Researcher: The target is HpaR, the homoprotocatechuate degradation operon regulator from Alphaproteobacteria.

Target sequence: MRDFSQSLPMALLRTRESVMRHFRSSLRAHDLTEQQWRILRALAAAGEIEVTELARVAFLLGPSLSRILRDLEARRLIARRLQSSDLRRSIVSITARGVKLIGQVAPESEAIYAEITQRFGACKLAELQAMLQALEDCMQAMPATDDR

Starting minibinder sequence: SSRRYSRRQADELFDAFAMYYDRVNAGVDGAGRRFARHWERLRRAFASGSARAIRRALRDARPDIEDEAVDRLLRRVQ

Predicted starting complex, target first:
Amino acid sequence: MRDFSQSLPMALLRTRESVMRHFRSSLRAHDLTEQQWRILRALAAAGEIEVTELARVAFLLGPSLSRILRDLEARRLIARRLQSSDLRRSIVSITARGVKLIGQVAPESEAIYAEITQRFGACKLAELQAMLQALEDCMQAMPATDDR
Amino acid sequence: SSRRYSRRQADELFDAFAMYYDRVNAGVDGAGRRFARHWERLRRAFASGSARAIRRALRDARPDIEDEAVDRLLRRVQ
Repeated sequence: MRDFSQSLPMALLRTRESVMRHFRSSLRAHDLTEQQWRILRALAAAGEIEVTELARVAFLLGPSLSRILRDLEARRLIARRLQSSDLRRSIVSITARGVKLIGQVAPESEAIYAEITQRFGACKLAELQAMLQALEDCMQAMPATDDR
Repeated sequence: SSRRYSRRQADELFDAFAMYYDRVNAGVDGAGRRFARHWERLRRAFASGSARAIRRALRDARPDIEDEAVDRLLRRVQ
């Protein structure tokens, strides 16, 4: 029987937390949570995105996403509008203020990534990331009882 | 102009421009993505502190901006 701390899900969780702790002080300096940062990064990549799809790509539940969007909108980092072709759908977009904030945080994030890369080894990091992608692809191809 | 702005002044001006941009583009699809395309040019111009470079970058990012609007933005840090 596999030990709790050595199970694959726990190893992934522990590793994620070990990495993310190095980013949190930078995010906190800009009054950002990890979840808010995830939303801003997703919006910067897409430009704009429908709320349901945003929840999916950011791995957030609807109630959590609603709270985060309210907070970001109050800071004028995002804007919301109803889709003109379907008024039941809400579109979230990045603002220029949001772009500016991302641009201020991004160099700090890149410096942290560079330090991690230097300490762990660029070759090992690339290999790890490729293996994580391969695992994800494998798992998505495998049927899940809850998704059926 | 050869006017130079401090780092703090340039950041304050950049924030003011971002607020202006968001105000005039309220409800316009893709405005944030268009702003992002100009990010590096804007960042470099504001980091330089040069009023001439900043004016050029603002016009590149919003070609229809009026001279009076540019002048108002630049005066906010004076």

Modeller: Every structure and effect described here rests on a computed prediction of the interface, not on measurement.

Researcher: What happens when the binder's phenylalanine 14 goes to aspartate?

Modeller: Predicted affinity is lower. Phe14, on the binder's first helix, lies against the target's Lys100, and the variant has no reliable pose. Although aspartate could pair with a lysine, the result suggests that this position serves better by covering the lysine's hydrocarbon stem.

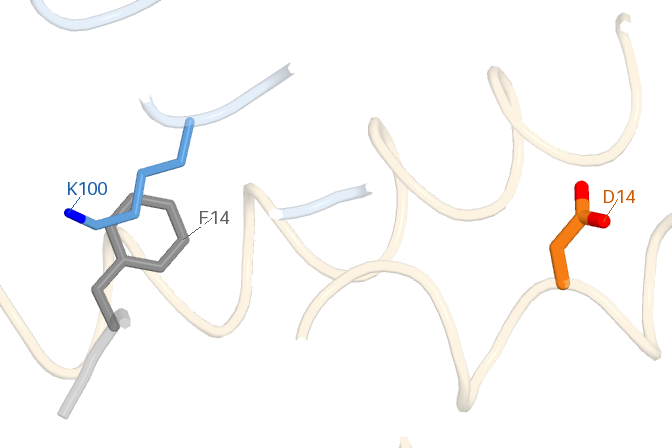
Phenylalanine 14 to aspartate beside target Lys100, overlaid on the earlier pose, with the old side chain gray, the new one orange and target residues blue. These views use one predicted model apiece and draw its polar contacts as dashes; a bond that most other predictions lack is treated as absent in the text.

Researcher: What about aspartate 22 to methionine, glycine 32 to tyrosine and phenylalanine 35 to leucine?

Modeller: That design ranks worse than the start. The binder's Asp22 hydrogen-bonds to the backbone of target Ala96 and Arg97, a job methionine is poorly suited to. On the binder's second helix, Gly32 grazes target Ile94 and Val99, while Phe35 covers Ala96 and Val99. The variant's placement is uncertain, and no single edit can be blamed.

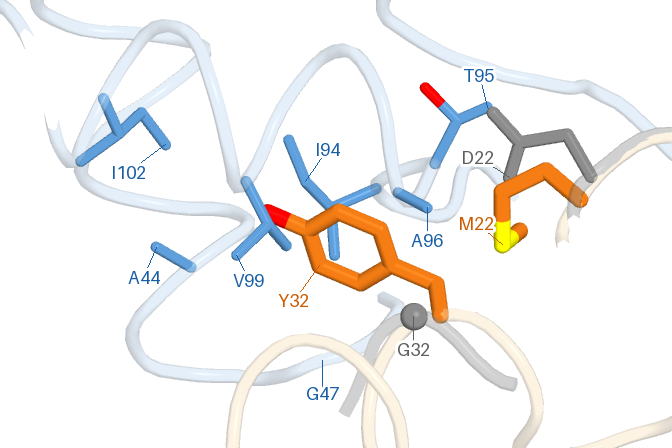
Aspartate 22 to methionine and glycine 32 to tyrosine, overlaid on the earlier pose near target Ile94, Thr95, Ala96 and Val99.

Researcher: And aspartate 29 to alanine with phenylalanine 35 to tyrosine?

Modeller: The pair is predicted to weaken binding. Asp29, in a binder loop, forms a salt bridge with target Arg81 but also sits near the like-charged Glu48. Alanine removes both attraction and repulsion, while tyrosine brings a hydroxyl to a nonpolar contact. With no dependable pose, the cause stays open.

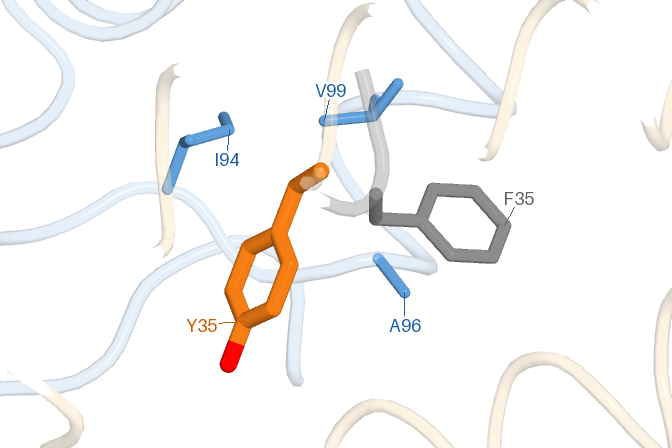
Phenylalanine 35 to tyrosine, overlaid on the earlier pose near target Ile94, Ala96 and Val99.

Researcher: Suppose phenylalanine 35 to tyrosine comes with aspartate 11 to serine instead.

Modeller: This also underperforms the start in silico. On the binder's first helix, Asp11 makes a salt bridge to target Lys100 and a hydrogen bond to Gln104. Serine is shorter and uncharged, though its contacts cannot be predicted with confidence. Tyr35 recurs here, but without being isolated.

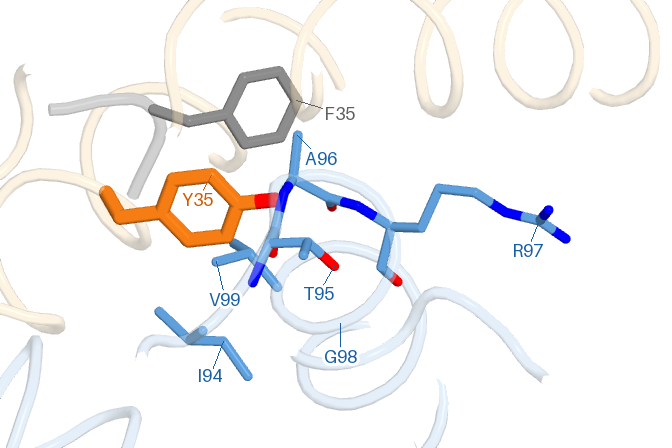
Phenylalanine 35 to tyrosine, overlaid on the earlier pose beside target Ile94 through Val99.

Researcher: How do alanine 18 to glutamine and alanine 36 to phenylalanine fare?

Modeller: The design is expected to be a weaker binder. The binder's Ala18 rests against target Ala96 and Arg97, and its Ala36 against target Val99. Small side chains let helices approach closely, so crowding is a plausible cause, although no trustworthy pose shows it.

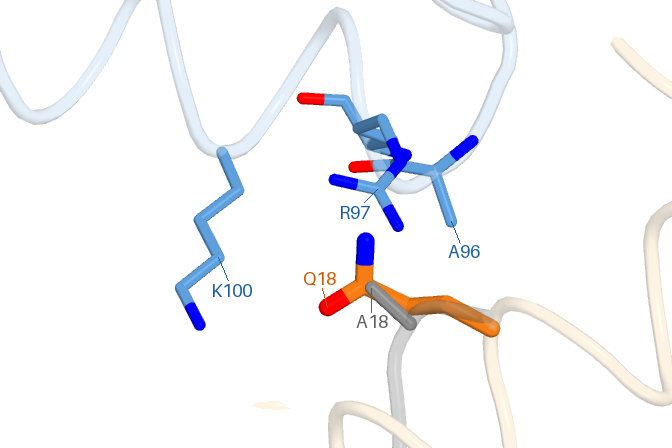
Alanine 18 to glutamine, with target Ala96, Arg97 and Lys100.

Researcher: What does glycine 32 to methionine do alone?

Modeller: It lowers predicted affinity, so the start remains the working design. Gly32 only brushes target Ile94 and Val99, and the methionine variant cannot be placed reliably. Light contact at a glycine may not mean there is room for a long side chain.

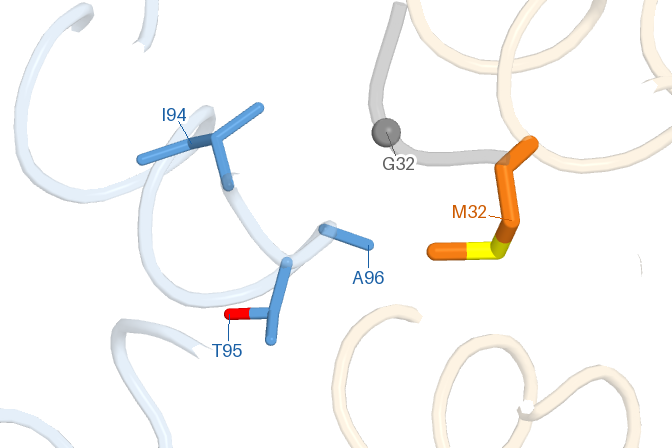
Glycine 32 to methionine, overlaid on the earlier pose near target Ile94, Thr95 and Ala96.

Researcher: And methionine 19 to aspartate?

Modeller: Predicted affinity is much higher, and this becomes the working design. Met19, on the binder's first helix, simply leans on target Arg97. Aspartate keeps that contact and adds salt bridges to both Arg76 and Arg97. Nearby, the binder's Asp15 gains packing against target Arg97 and a salt bridge to Lys100, while its Arg33 loses packing against target Gly47. The likely benefit is a negative charge placed where two arginines can share it.

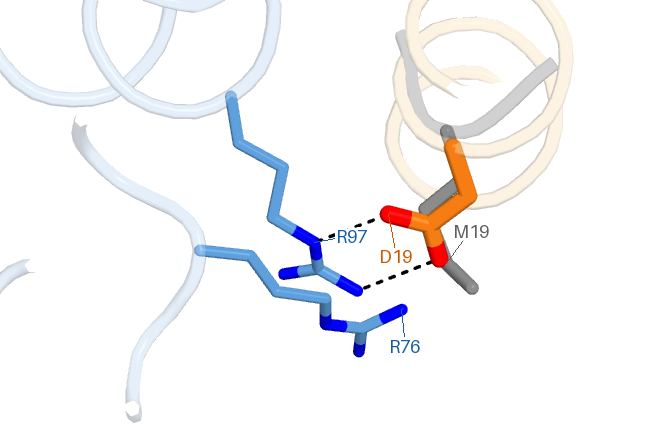
Methionine 19 to aspartate, with target Arg76 and Arg97.

Researcher: From there, what about aspartate 22 to tyrosine?

Modeller: It ranks far worse, with no credible pose. Asp22 sits against target Thr95 and Ala96 and hydrogen-bonds to the backbone of Ala96 and Arg97, where a target helix begins. The exposed amide groups at a helix start suit a small carboxylate, and a bulky neutral ring probably cannot take its place.

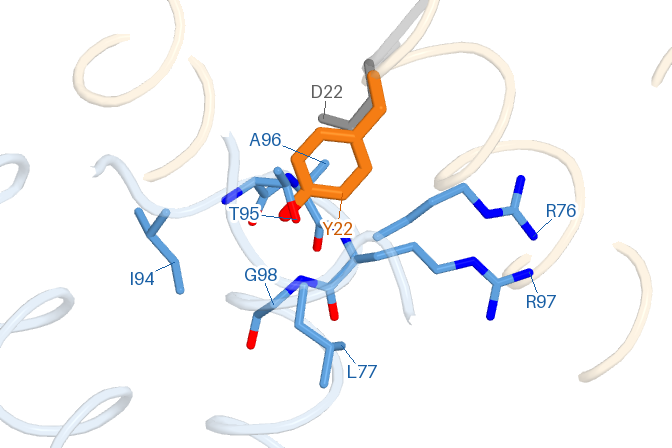
Aspartate 22 to tyrosine, overlaid on the earlier pose near target Arg76, Thr95, Ala96 and Arg97.

Researcher: How about aspartate 11 to lysine with phenylalanine 35 to valine?

Modeller: Together they are predicted to weaken binding greatly. Lysine reverses the charge facing target Lys100, and valine has much less reach than the ring that covers target Ala96 and Val99. Either could hurt, but the modelled complex is too uncertain to show new contacts.

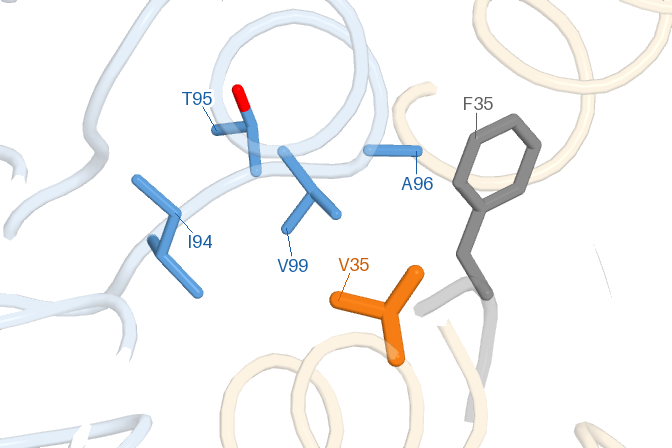
Phenylalanine 35 to valine, with target Ile94, Thr95, Ala96 and Val99.

Researcher: What comes of phenylalanine 14 to valine plus phenylalanine 35 to tyrosine?

Modeller: Predicted affinity is far lower. The binder's Val14 still meets target Lys100, and its Tyr35 still meets Ala96 and Val99. Elsewhere, binder Trp39 gains contact with target Val99, but Asp11 loses its salt bridge to target Lys100, and Asp15 and Ala18 stop packing against target Arg97. The edits seem to keep their own contacts while unsettling the first helix.

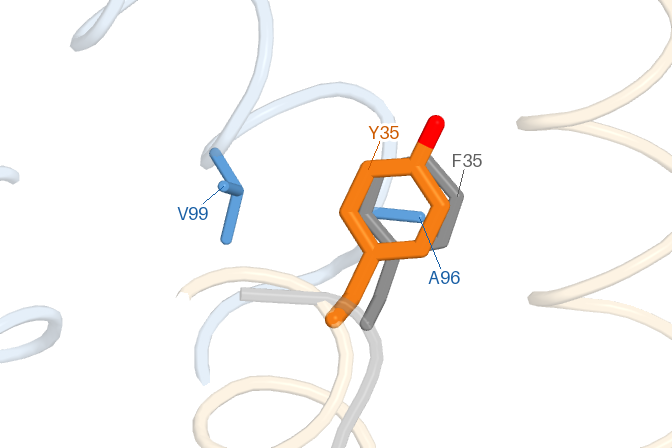
Phenylalanine 35 to tyrosine, with target Ala96 and Val99.

Researcher: Take aspartate 11 to glutamate, aspartate 22 to asparagine and tryptophan 39 to glutamine.

Modeller: That design underperforms badly in silico and has no well-defined pose. Glutamate lengthens the acid facing target Lys100, and asparagine removes the charge at the target's helix start. Glutamine replaces a broad ring on the binder's second helix that lies over target Lys100 and Gly103. Their separate costs are unknown.

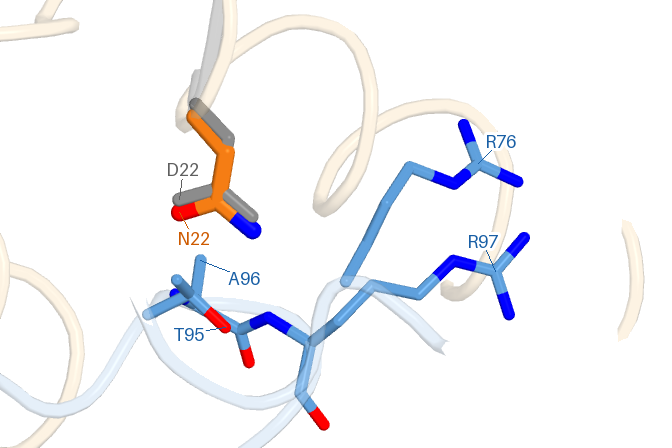
Aspartate 22 to asparagine, overlaid on the earlier pose near target Arg76, Thr95, Ala96 and Arg97.

Researcher: And alanine 18 to isoleucine with aspartate 22 to asparagine?

Modeller: A much weaker binder is expected. Branched isoleucine may crowd target Ala96 and Arg97, where alanine fits, and neutral asparagine may hold their backbone less firmly than aspartate. Both are inferences from the working design, since the variant's position is unresolved.

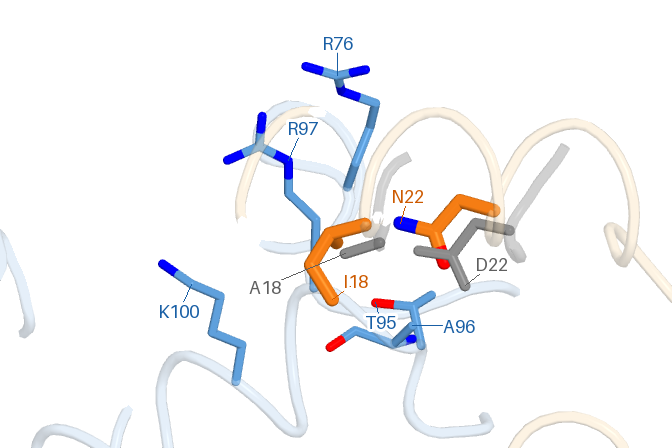
Aspartate 22 to asparagine and alanine 18 to isoleucine, overlaid on the earlier pose near target Thr95, Ala96, Arg97 and Lys100.

Researcher: What about tryptophan 39 to tyrosine with leucine 58 to isoleucine?

Modeller: The pair is predicted to strengthen binding, and both edits join the working design. Tyr39 keeps tryptophan's contacts with target Lys100 and Gly103 and adds Val99, so the smaller ring may sit better along that helix. Position 58, on the binder's third helix, has no consistent contact with the target before or after. That makes Tyr39 the likelier contributor, but an indirect effect of Ile58 cannot be excluded.

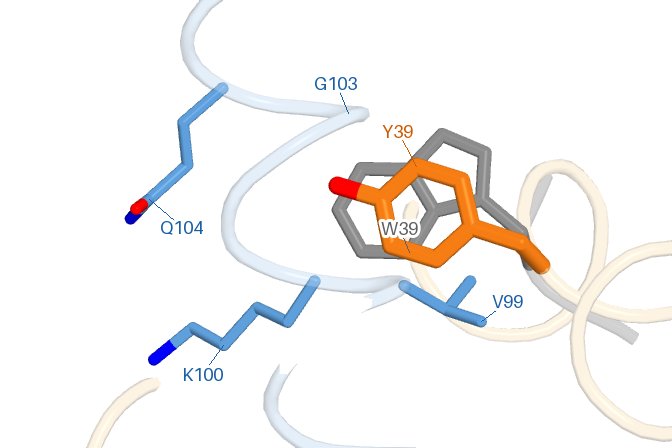
Tryptophan 39 to tyrosine, with target Val99, Lys100, Gly103 and Gln104.

Researcher: How do aspartate 19 to glutamate, glycine 32 to arginine and arginine 33 to methionine compare?

Modeller: They rank far worse, and no convincing pose emerges. Glutamate keeps the charge but may misplace it between target Arg76 and Arg97. Arginine at 32 adds bulk and charge beside the target's nonpolar Ile94 and Val99. Methionine lacks the polar tip of binder Arg33, which in the working design hydrogen-bonds to the backbone of target Ala46 and touches Gly47. Any of these could contribute.

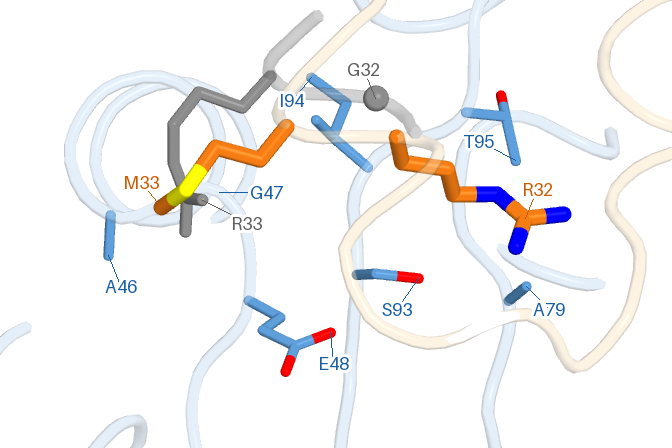
Glycine 32 to arginine and arginine 33 to methionine, with target Ala46, Gly47, Glu48 and Ile94.

Researcher: What does glycine 32 to methionine do in this working design?

Modeller: Predicted affinity is much lower. Met32 presses against target Ile94, Thr95 and Ala96, where glycine makes little or no contact. However, the binder loses the hydrogen bond from Asp22 to the backbone of target Arg97, the salt bridge from Asp29 to target Arg81, and the packing of Ala36 against target Val99. The added bulk appears to make its contacts by displacing more useful ones.

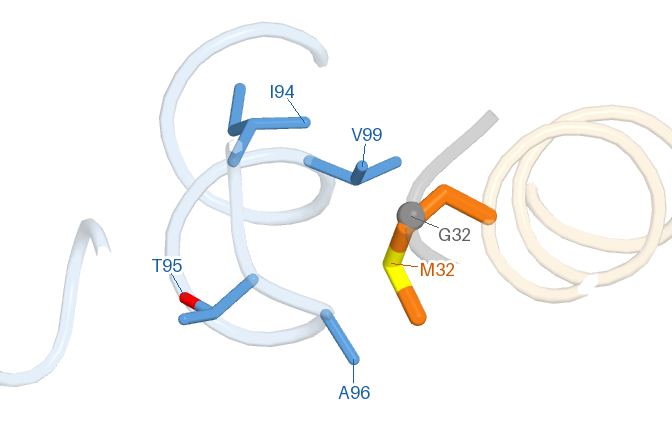
Glycine 32 to methionine, with target Ile94, Thr95, Ala96 and Val99.

Researcher: And phenylalanine 14 to alanine with aspartate 15 to glycine?

Modeller: This is predicted to weaken binding sharply. The edits remove the ring against target Lys100 and an acid that bridges target Arg97 and Lys100. Glycine may also destabilize the binder's helix. The variant has no reliable pose, and these effects cannot be separated.

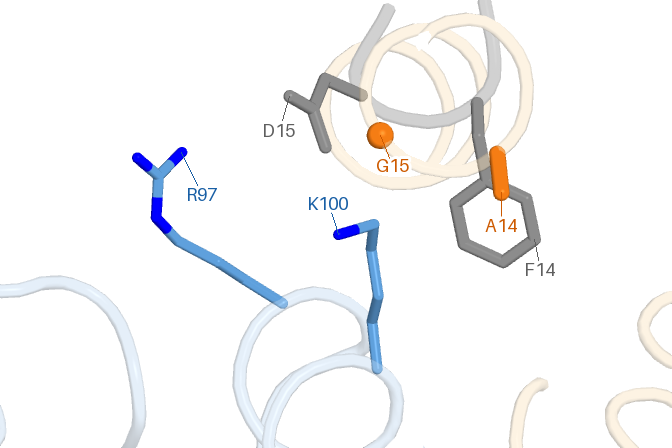
Aspartate 15 to glycine and phenylalanine 14 to alanine, with target Arg97 and Lys100.

Researcher: Consider aspartate 11 to proline, phenylalanine 14 to leucine and arginine 33 to phenylalanine.

Modeller: In silico, that underperforms by a wide margin. The binder's Pro11 hardly reaches target Lys100, giving up the salt bridge, though Leu14 still rests on that lysine. Phe33 lies against target Ala44, Ala46 and Gly47 without arginine's hydrogen bond, and binder Asp15 loses its packing against target Arg97. Lost polar contacts and a proline within a helix are both plausible costs.

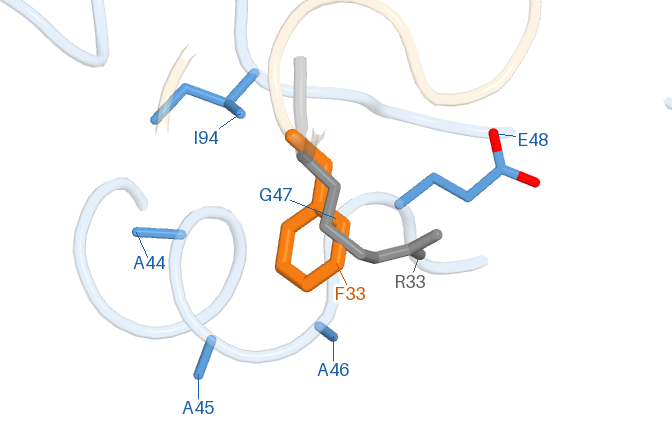
Arginine 33 to phenylalanine, with target Ala44 through Glu48 and Ile94.

Researcher: What happens with aspartate 22 to serine and aspartate 29 to asparagine?

Modeller: The design is expected to be a far weaker binder. Ser22 keeps the backbone hydrogen bond to target Ala96 but loses the one to Arg97, along with aspartate's packing. Asn29 holds target Arg81 by a hydrogen bond in place of a salt bridge. Target Arg97 also loses its packing with binder Asp15 and its salt bridge with Asp19, so a looser grip on that arginine may explain the drop.

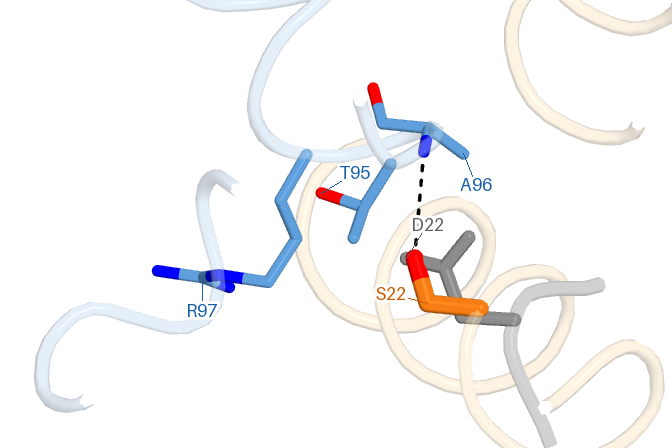
Aspartate 22 to serine, with target Thr95, Ala96 and Arg97.

Researcher: And aspartate 29 to proline, glycine 30 to asparagine and arginine 33 to leucine?

Modeller: This outperforms the working design in silico, and all three edits are kept. In the binder's loop, Pro29 only skims target Glu48 and Arg81, shedding a repulsion along with a salt bridge. Asn30 grazes target Ala46, Gly47 and Glu48, where glycine grazes just Glu48. Leu33 stays against target Gly47 without the hydrogen bond to Ala46. These light contacts do not clearly explain the gain, which might reflect relieved repulsion or a stiffer loop.

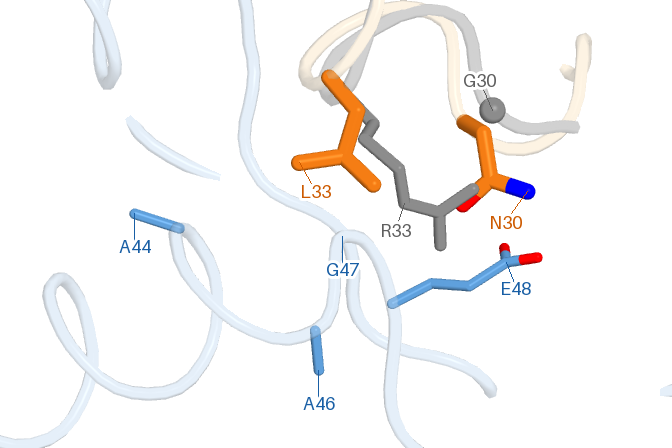
Arginine 33 to leucine and glycine 30 to asparagine, with target Ala44, Ala46, Gly47 and Glu48.

Researcher: Which design ranks best overall?

Modeller: That one, which ranks far better than the start and has a confidently predicted interface. It differs from the start by carrying Asp19, Pro29, Asn30, Leu33, Tyr39 and Ile58.

Its sequence is: SSRRYSRRQADELFDAFADYYDRVNAGVPNAGLRFARHYERLRRAFASGSARAIRRAIRDARPDIEDEAVDRLLRRVQ

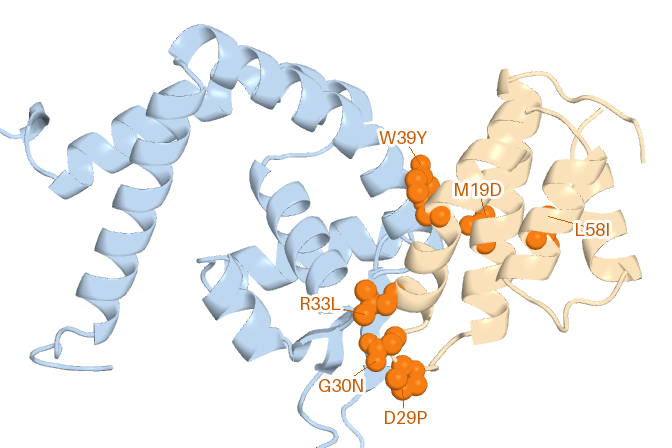
The whole final complex, with the target pale blue, the binder pale orange and side chains that differ from the start as orange spheres.

Researcher: So what does this target want from a binder?

Modeller: The predictions favor an acidic first helix facing the target's basic residues: binder Asp11 toward Lys100, Asp15 toward Arg97 and Lys100, and Asp19 between Arg76 and Arg97. Asp19 has the clearest support, as its large predicted gain comes from a single edit. Binder Asp22 holds the backbone at the start of the target's helix, and every design replacing it ranks worse.

They also favor aromatic rings at binder Phe14, Phe35 and Tyr39, which together cover target Ala96, Val99, Lys100 and Gly103. Binder Tyr21 touches Ala96 too, but is never varied. Small residues appear to suit binder positions 18, 32 and 36, although only 32 is tested alone. Near target Gly47 and Glu48, the uncharged Pro29, Asn30 and Leu33 are favored as a set.

The predictions argue against removing or reversing the first helix's interface acids, shrinking the phenylalanines at 14 and 35, or adding bulk at 32. Tyrosine at 35 is also doubtful, since it appears only in designs that rank worse, though always alongside another edit.